The target was the N-terminal MTTase domain of tRNA-2-methylthio-N(6)-dimethylallyladenosine synthase from Syntrophus aciditrophicus.

Target sequence: KHIYIQTLGCQMNVHDSEQIAALMEEKGYICTEDANEADLIILNTCSIREKAAQKAKSQLGRYRNLKRKKRNLLIGVGGCLAQQLGDELLTKVPDIDFIFGTHNIHQLPDFISRIEK

Starting nanobody, numbered sequentially along the chain: EVQLLESGGGEVQPGGSLRLSCAASGFTVSNFLMSWYRQAPGKQREWVSTILLRGRTYYAESVKGRFTISRDNAKNTLYLQMSSLRAEDTAVYYCARLLYINPDDDVDEEGVVWGQGTLVTVKP

This is the structural model for those sequences.
């Protein structure tokens, strides 16, 4: 199984993305630099500024085409953008499967394992 | 105001079936992770099932194959179809709206909305 992590924003998001990668690798995932190979895509973003929010929405739109090709592809969005947009993010970018906060990062491996079973 | 109202609980014989409903108001059910939890007398609340934003479902091992979570977006209602009920399924069942993944350990999280619960009793 492959994970693609895209990090947008500040240095804290880079740290969180590295933590996510390490946790998922312990569960047997392989990190990839090619979203086309992924079974799990994580978009980790930390900016409330309009430009960063638009970039996040654009990236999610591109992942929509991948979801058409891979029916079991999971897409999760995290970071402070997810916390701030909540309902609005879900309304405007309908192709995501879940949202996580920074406090949920340690729970991701078990969460994903439950969905895959 | 955001509210969840469960219904459909009752008494049933072992092997029987019930369908629980959770009518949501103040938000759209398909925009959130929606879950069922249950709490048996004297026990901690435990996770039962979750439906993801795009409709994929997953279940606790104790109910897999017997329970089905679903939603009706036109009615803004979450359901739990329970079949092959056993005495150990006796519990108060709660509907929950989750913002984030997996609050099954501790549900005192920002963004979680709980219903009032509906009692399911499976006679011994």
């Amino acid at each position: 199984k492959h994970i693609y992590i895209q990090t947008l924003g500040c240095q804290m998001n880079v740290h969180d993305s590295e933590q996510i990668a390490a946790l998922m690798e312990e569960k047997g995932y392989i990190c990839t630099e090619d979203a086309n190979e992924a079974d799990l895509i994580i978009l980790n973003t930390c900016s409330i500024r309009e430009k960063a929010a638009q970039k996040a929405k654009s990236q999610l739109g591109r992942y929509r085409n991948l979801k058409r090709k891979k029916r079991n592809l999971l897409i999760g969005v995290g970071g402070c953008l997810a916390q701030q947009l909540g309902d609005e993010l879900l309304t405007k970018v309908p192709d995501i499967d879940f949202i996580f906060g920074t406090h949920n990062i340690h729970q991701l491996p078990d969460f994903i394992s439950r969905i895959e079973k | 105001e955001v509210q969840l109202l469960e219904s459909g609980g009752g008494e049933v014989q072992p092997g029987g079936s019930l369908r629980l409903s959770c009518a949501a108001s103040g938000f759209t059910v398909s925009n959130f992770l929606m879950s069922w939890y249950r709490q048996a007398p004297g026990k901690q609340r435990e996770w039962v099932s979750t439906i993801l934003l795009r409709g994929r479902t997953y279940y606790a091992e104790s109910v897999k194959g017997r329970f089905t979570i679903s939603r009706d977006n036109a009615k803004n209602t979450l359901y739990l179809q329970m079949s092959s009920l056993r005495a150990e399924d006796t519990a108060v069942y709660y509907c929950a709206r989750l913002l984030y993944i997996n609050p099954d350990d501790d549900v005192d999280e920002e963004g979680v909305v709980w219903g009032q619960g509906t009692l399911v009793t499976v006679k011994p």

All structures and binding effects described here came from computational prediction, and none was measured in a laboratory.

In the first step, Y100S in the binder's CDR3 produced no change in predicted engagement of the target. The swap reduced a large aromatic side chain to a small hydroxyl-bearing one. Neither version could be placed reliably on the target, and the starting design remained the parent sequence.

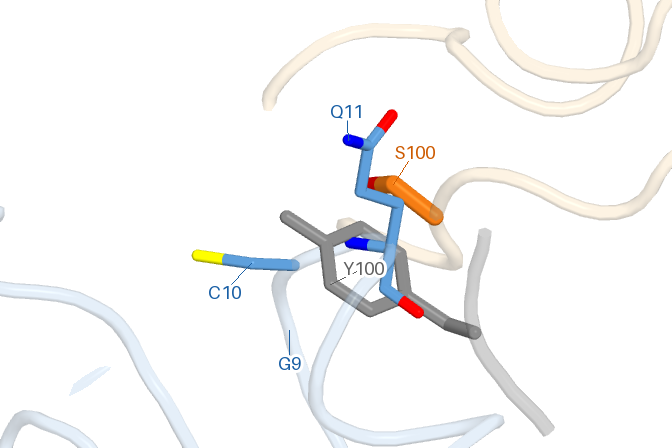
Y100S near target G9, C10 and Q11, with the old binder overlaid on the new pose, the old side chain gray, the new one orange and target residues blue. The close-ups each come from a single predicted structure, whose polar contacts are dashed; the text follows the consensus of the predictions, so the two can differ.

Following L53W in CDR2, predicted affinity stayed as poor as that of the parent sequence. The binding mode was uncertain with either leucine or the larger tryptophan, leaving no contacts to compare, and the swap was dropped.

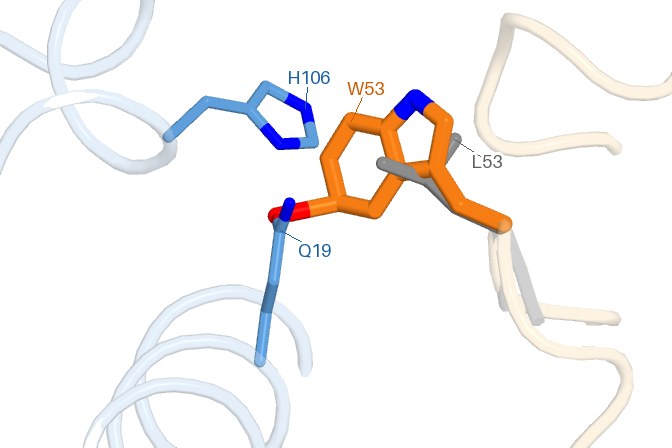
L53W near target Q19 and H106, with the old binder overlaid on the new pose.

Judged against the parent sequence, the F32Y+Y58I variant's modelled hold on the target was firmer. A defined interface appeared, in which Y32 of CDR1 lay against target D87 and hydrogen-bonded to it, an interaction suited to tyrosine's added hydroxyl. In CDR2, I58 packed against target F111, R114 and I115, a largely nonpolar patch suited to an aliphatic side chain. The contributions of the two swaps could not be separated, and both entered the parent sequence.

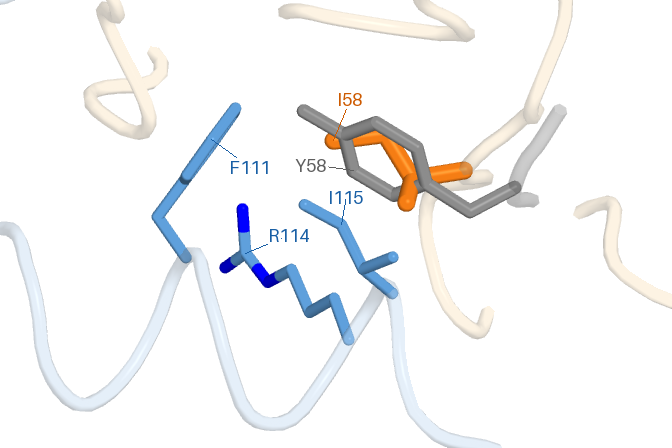
Y58I with target F111, R114 and I115.

The predicted outcome of R56Q in CDR2 was essentially no change in engagement. Arginine had rested on target L74, whereas the shorter, neutral glutamine rested on target I115. Binder R54 and D105 gained hydrogen bonds to the target's D95 backbone and Q107, respectively, while R54 lost its packing against target D97. The parent sequence was kept.

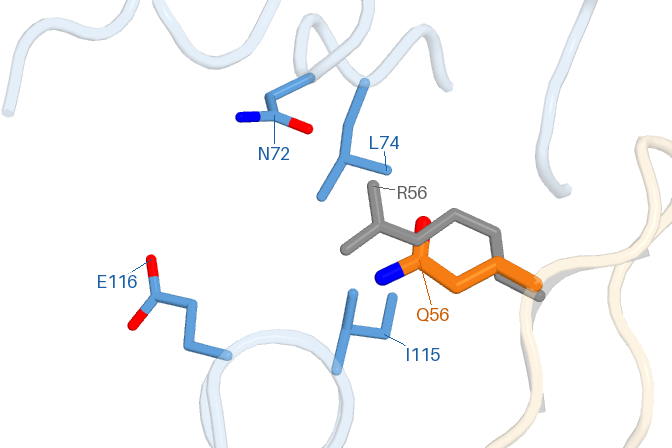
R56Q with target N72, L74, I115 and E116.

Computed affinity following N31I+P103W fell sharply relative to the parent sequence. N31 in CDR1 had contacted target L90 and T91, and P103 in CDR3 had only grazed target Q107 and R114. With the two more hydrophobic replacements, the binder had no dependable placement. Either swap could have been responsible, and neither was retained.

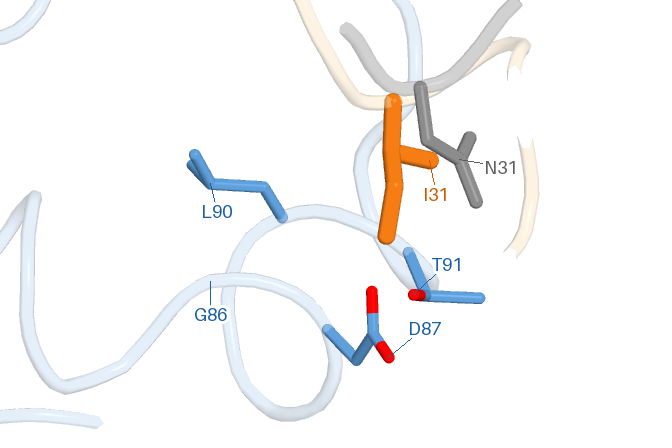
N31I with target G86, D87, L90 and T91.

With P103I alone, the predicted hold was far firmer than that of the parent sequence. In place of proline's glancing contacts, I103 packed against target D110 and F111 and formed a backbone hydrogen bond to target Q107. Isoleucine supplies a branched nonpolar side chain and the backbone NH that proline lacks, and both may have helped. Binder D104 also came to rest on target Q107, and the binder's Y59 backbone bonded to target R114. The swap was carried forward.

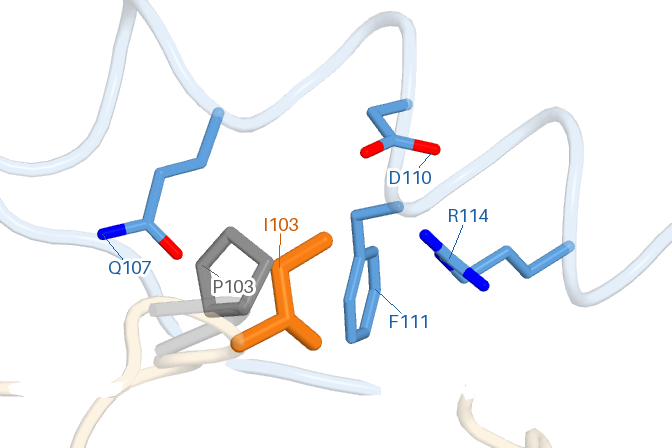
P103I with target Q107, D110, F111 and R114.

The outcome of L99E in CDR3 was a loss of predicted engagement. Both leucine and glutamate only brushed target I99, so direct contacts did not explain it. Elsewhere, binder L52 and I58 lost their packing against target F111, as did binder I101 against target F98. These nonpolar losses may have outweighed new hydrogen bonds from binder R56 and T57 to the target's E116 backbone. L99 was retained.

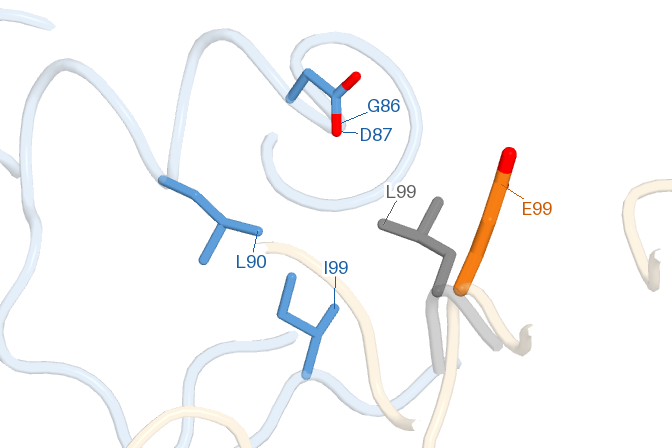
L99E with target G86, D87, L90 and I99.

Modelled affinity was roughly maintained following D104L+E109L, which removed two negative charges from CDR3. L104 still lay against target Q107 but lacked aspartate's hydrogen bonds to target H106 and Q107. L109 gave up glutamate's bond to target H103 and made no lasting contact. Those bonds appeared dispensable, or were offset by new ones from binder R54 and R56 to the target backbone. The parent sequence was unchanged.

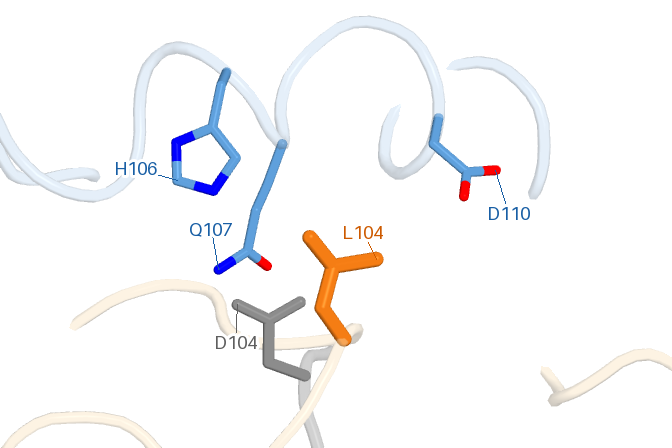
D104L with target H106, Q107 and D110.

Against the parent sequence, the Y100L variant's predicted hold was far looser. This CDR3 tyrosine had spanned target Q83, I99, F100 and H103, and with leucine the binder no longer adopted a credible pose. The smaller side chain probably could not replace the broad ring across this mixed polar and nonpolar surface, and Y100 stayed.

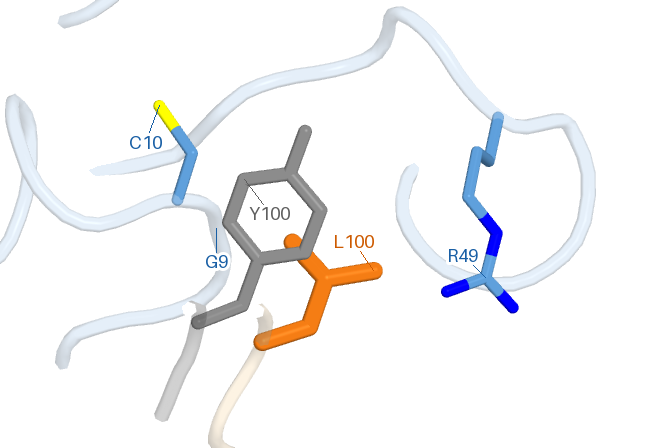
Y100L near target G9, C10 and R49, with the old binder overlaid on the new pose.

The next step, I58D, brought a large loss of computed engagement. Isoleucine had occupied the patch formed by target F111, R114 and I115, whereas the aspartate variant could not be positioned reliably. Burying a carboxylate against nonpolar side chains was probably too costly, even with the target's arginine nearby. The swap was discarded.

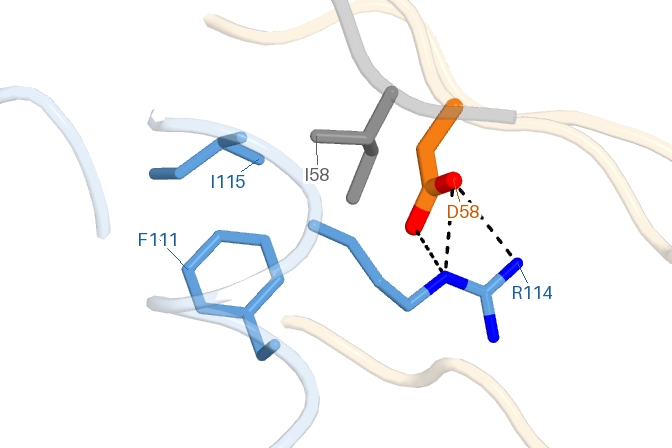
I58D with target F111, R114 and I115.

Following R56F, expected affinity remained close to that of the parent sequence. Arginine had packed against target I115, and the phenylalanine ring extended this contact to target L74 and D97. Binder R54 gained hydrogen bonds to the target backbone at R71 and L73 but stopped packing against target D95. The broader contact brought no clear advantage, and the swap was not adopted.

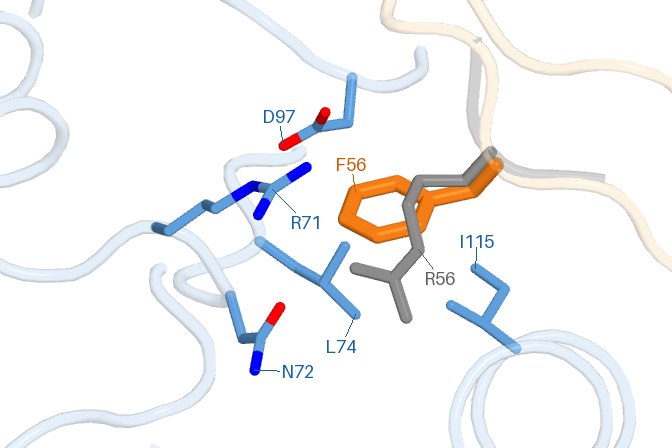
R56F with target R71, N72, L74, D97 and I115.

The L33W+I58E variant's modelled hold was much looser than that of the parent sequence. L33 in CDR1 had rested on target F98, and I58 on target F111, R114 and I115, but no trustworthy pose survived their replacement. The result resembled that of aspartate at position 58, although tryptophan's bulk could also have contributed. Both swaps were dropped.

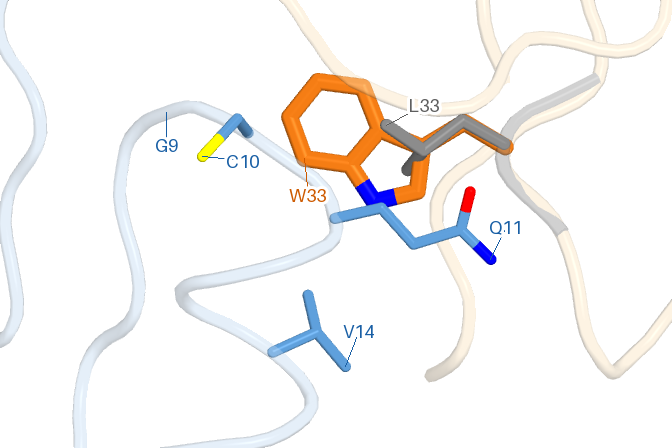
L33W near target G9, C10, Q11 and V14, with the old binder overlaid on the new pose.

For R56I+E109D, the predicted outcome was no appreciable change in engagement. I56 preserved arginine's packing against target I115. The shorter D109 lost the hydrogen bond to target H103, but neighbouring binder E110 formed one instead, possibly compensating. The parent sequence again stood.

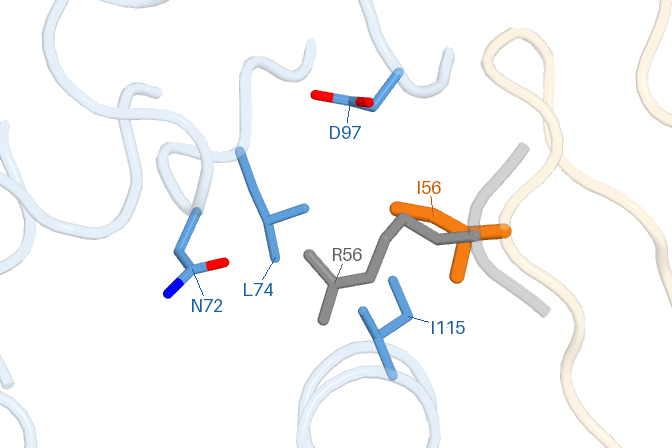
R56I with target N72, L74, D97 and I115.

Predicted affinity decreased steeply following I103K. Lysine kept the backbone hydrogen bond to target Q107 and lay against that residue, but isoleucine's packing against target D110 and F111 was gone, with no salt bridge to D110 in its place. Binder I58 also lost contact with target F111, and binder L53 lost its backbone pairing with target D97. The backbone bond at position 103 thus seemed insufficient without nonpolar packing, and I103 was kept.

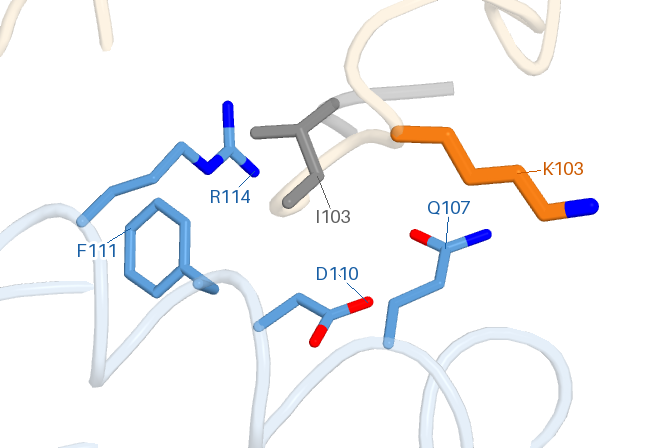
I103K with target Q107, D110, F111 and R114.

Judged against the parent sequence, the I58V variant's computed hold was firmer. Valine, one carbon smaller, still contacted target F111, R114 and I115, and the differences lay elsewhere in CDR2. Binder R56 and T57 gained hydrogen bonds to the target's E116 backbone, binder L52 reached target D97, and binder R54 no longer sat near the like charge of target K67. The smaller side chain may have let the loop settle while preserving its nonpolar contacts. V58 entered the parent sequence.

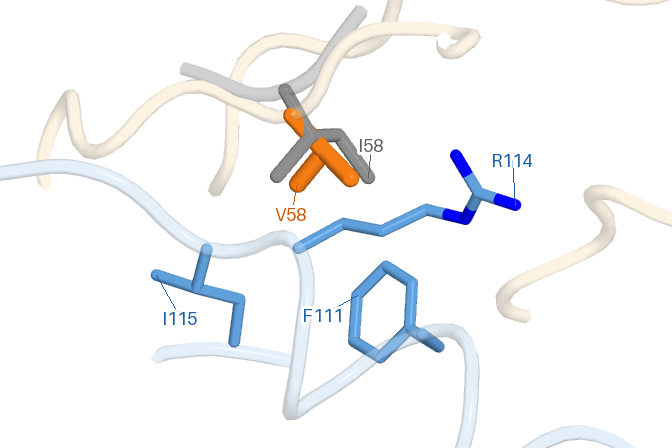
I58V with target F111, R114 and I115.

The outcome of V58Q was a large loss of predicted engagement. Valine's packing against target F111, R114 and I115 gave way to an unresolved binding mode. Because glutamine is neutral, this suggested that the patch disfavored polar side chains even without a charge. V58 was retained.

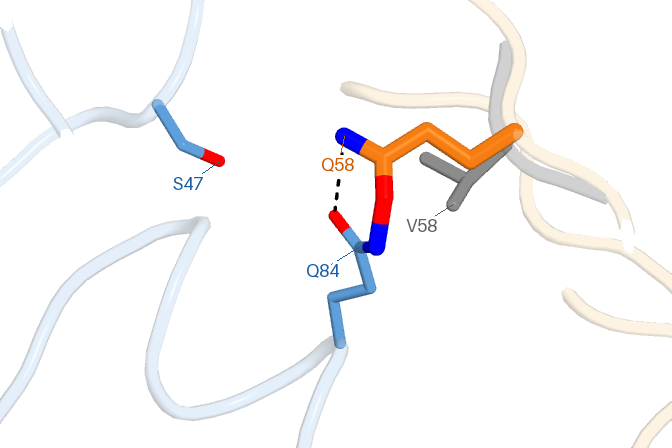
V58Q near target S47 and Q84, with the old binder overlaid on the new pose.

When R56I+E109D was applied to the parent sequence now carrying V58, modelled affinity decreased. Here R56 had hydrogen-bonded to the target backbone at N72 and E116 and packed against target L74, I115 and K117, whereas isoleucine kept only the I115 contact. Binder R54 also lost its salt bridge to target D95. D109 gained a hydrogen bond to target H103, which E109 had merely skimmed. The previously tolerated pair probably cost more because R56 had taken on a larger role, although neither swap was isolated. Both were rejected.

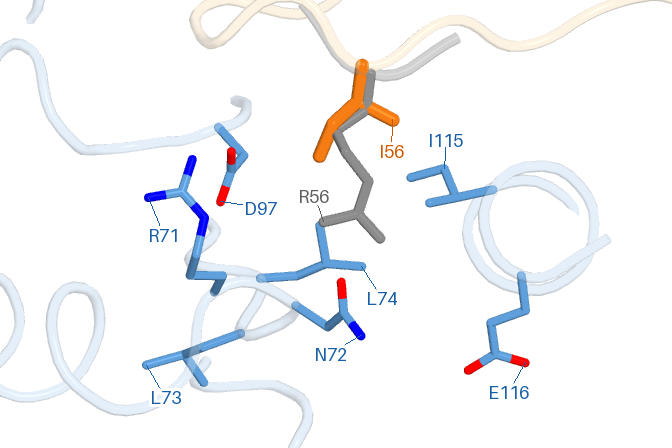
R56I with target R71, N72, L73, L74, D97, I115 and E116.

The best design overall carried F32Y+Y58V+P103I relative to the start. It had a confidently modelled interface and was predicted to bind far better than the starting nanobody.

Final sequence: EVQLLESGGGEVQPGGSLRLSCAASGFTVSNYLMSWYRQAPGKQREWVSTILLRGRTVYAESVKGRFTISRDNAKNTLYLQMSSLRAEDTAVYYCARLLYINIDDDVDEEGVVWGQGTLVTVKP

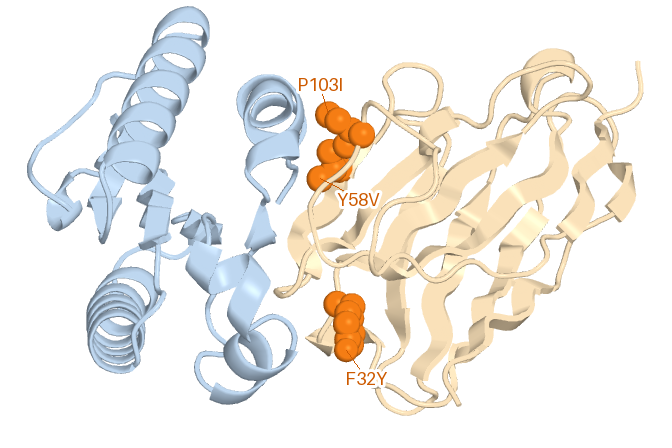
The final complex, with the target pale blue, the binder pale orange and side chains that differ from the start as orange spheres.

Overall, the predictions favored nonpolar coverage of target F111 and its surroundings. This called for a compact aliphatic residue at binder position 58, with valine ahead of isoleucine, and for isoleucine at 103. Binder L33, L52 and I101 extended that coverage across target F98, F100, L108 and I115, and the aromatic Y100 was strongly preferred to leucine. Around this core, the favored design paired the backbones of binder L53, T57 and I101 with target D97, E116 and I99, respectively. It also placed binder Y32 at target D87, binder R54 at target D95 and binder R56 along the target backbone, although their individual contributions in that design were not isolated.

The predictions argued against acidic or amide side chains at binder position 58, proline or lysine at 103 and glutamate at 99. Added peripheral hydrogen bonds did not rescue variants that lost packing against target F111, so the favored approach was to preserve that packing first and build polar contacts around it.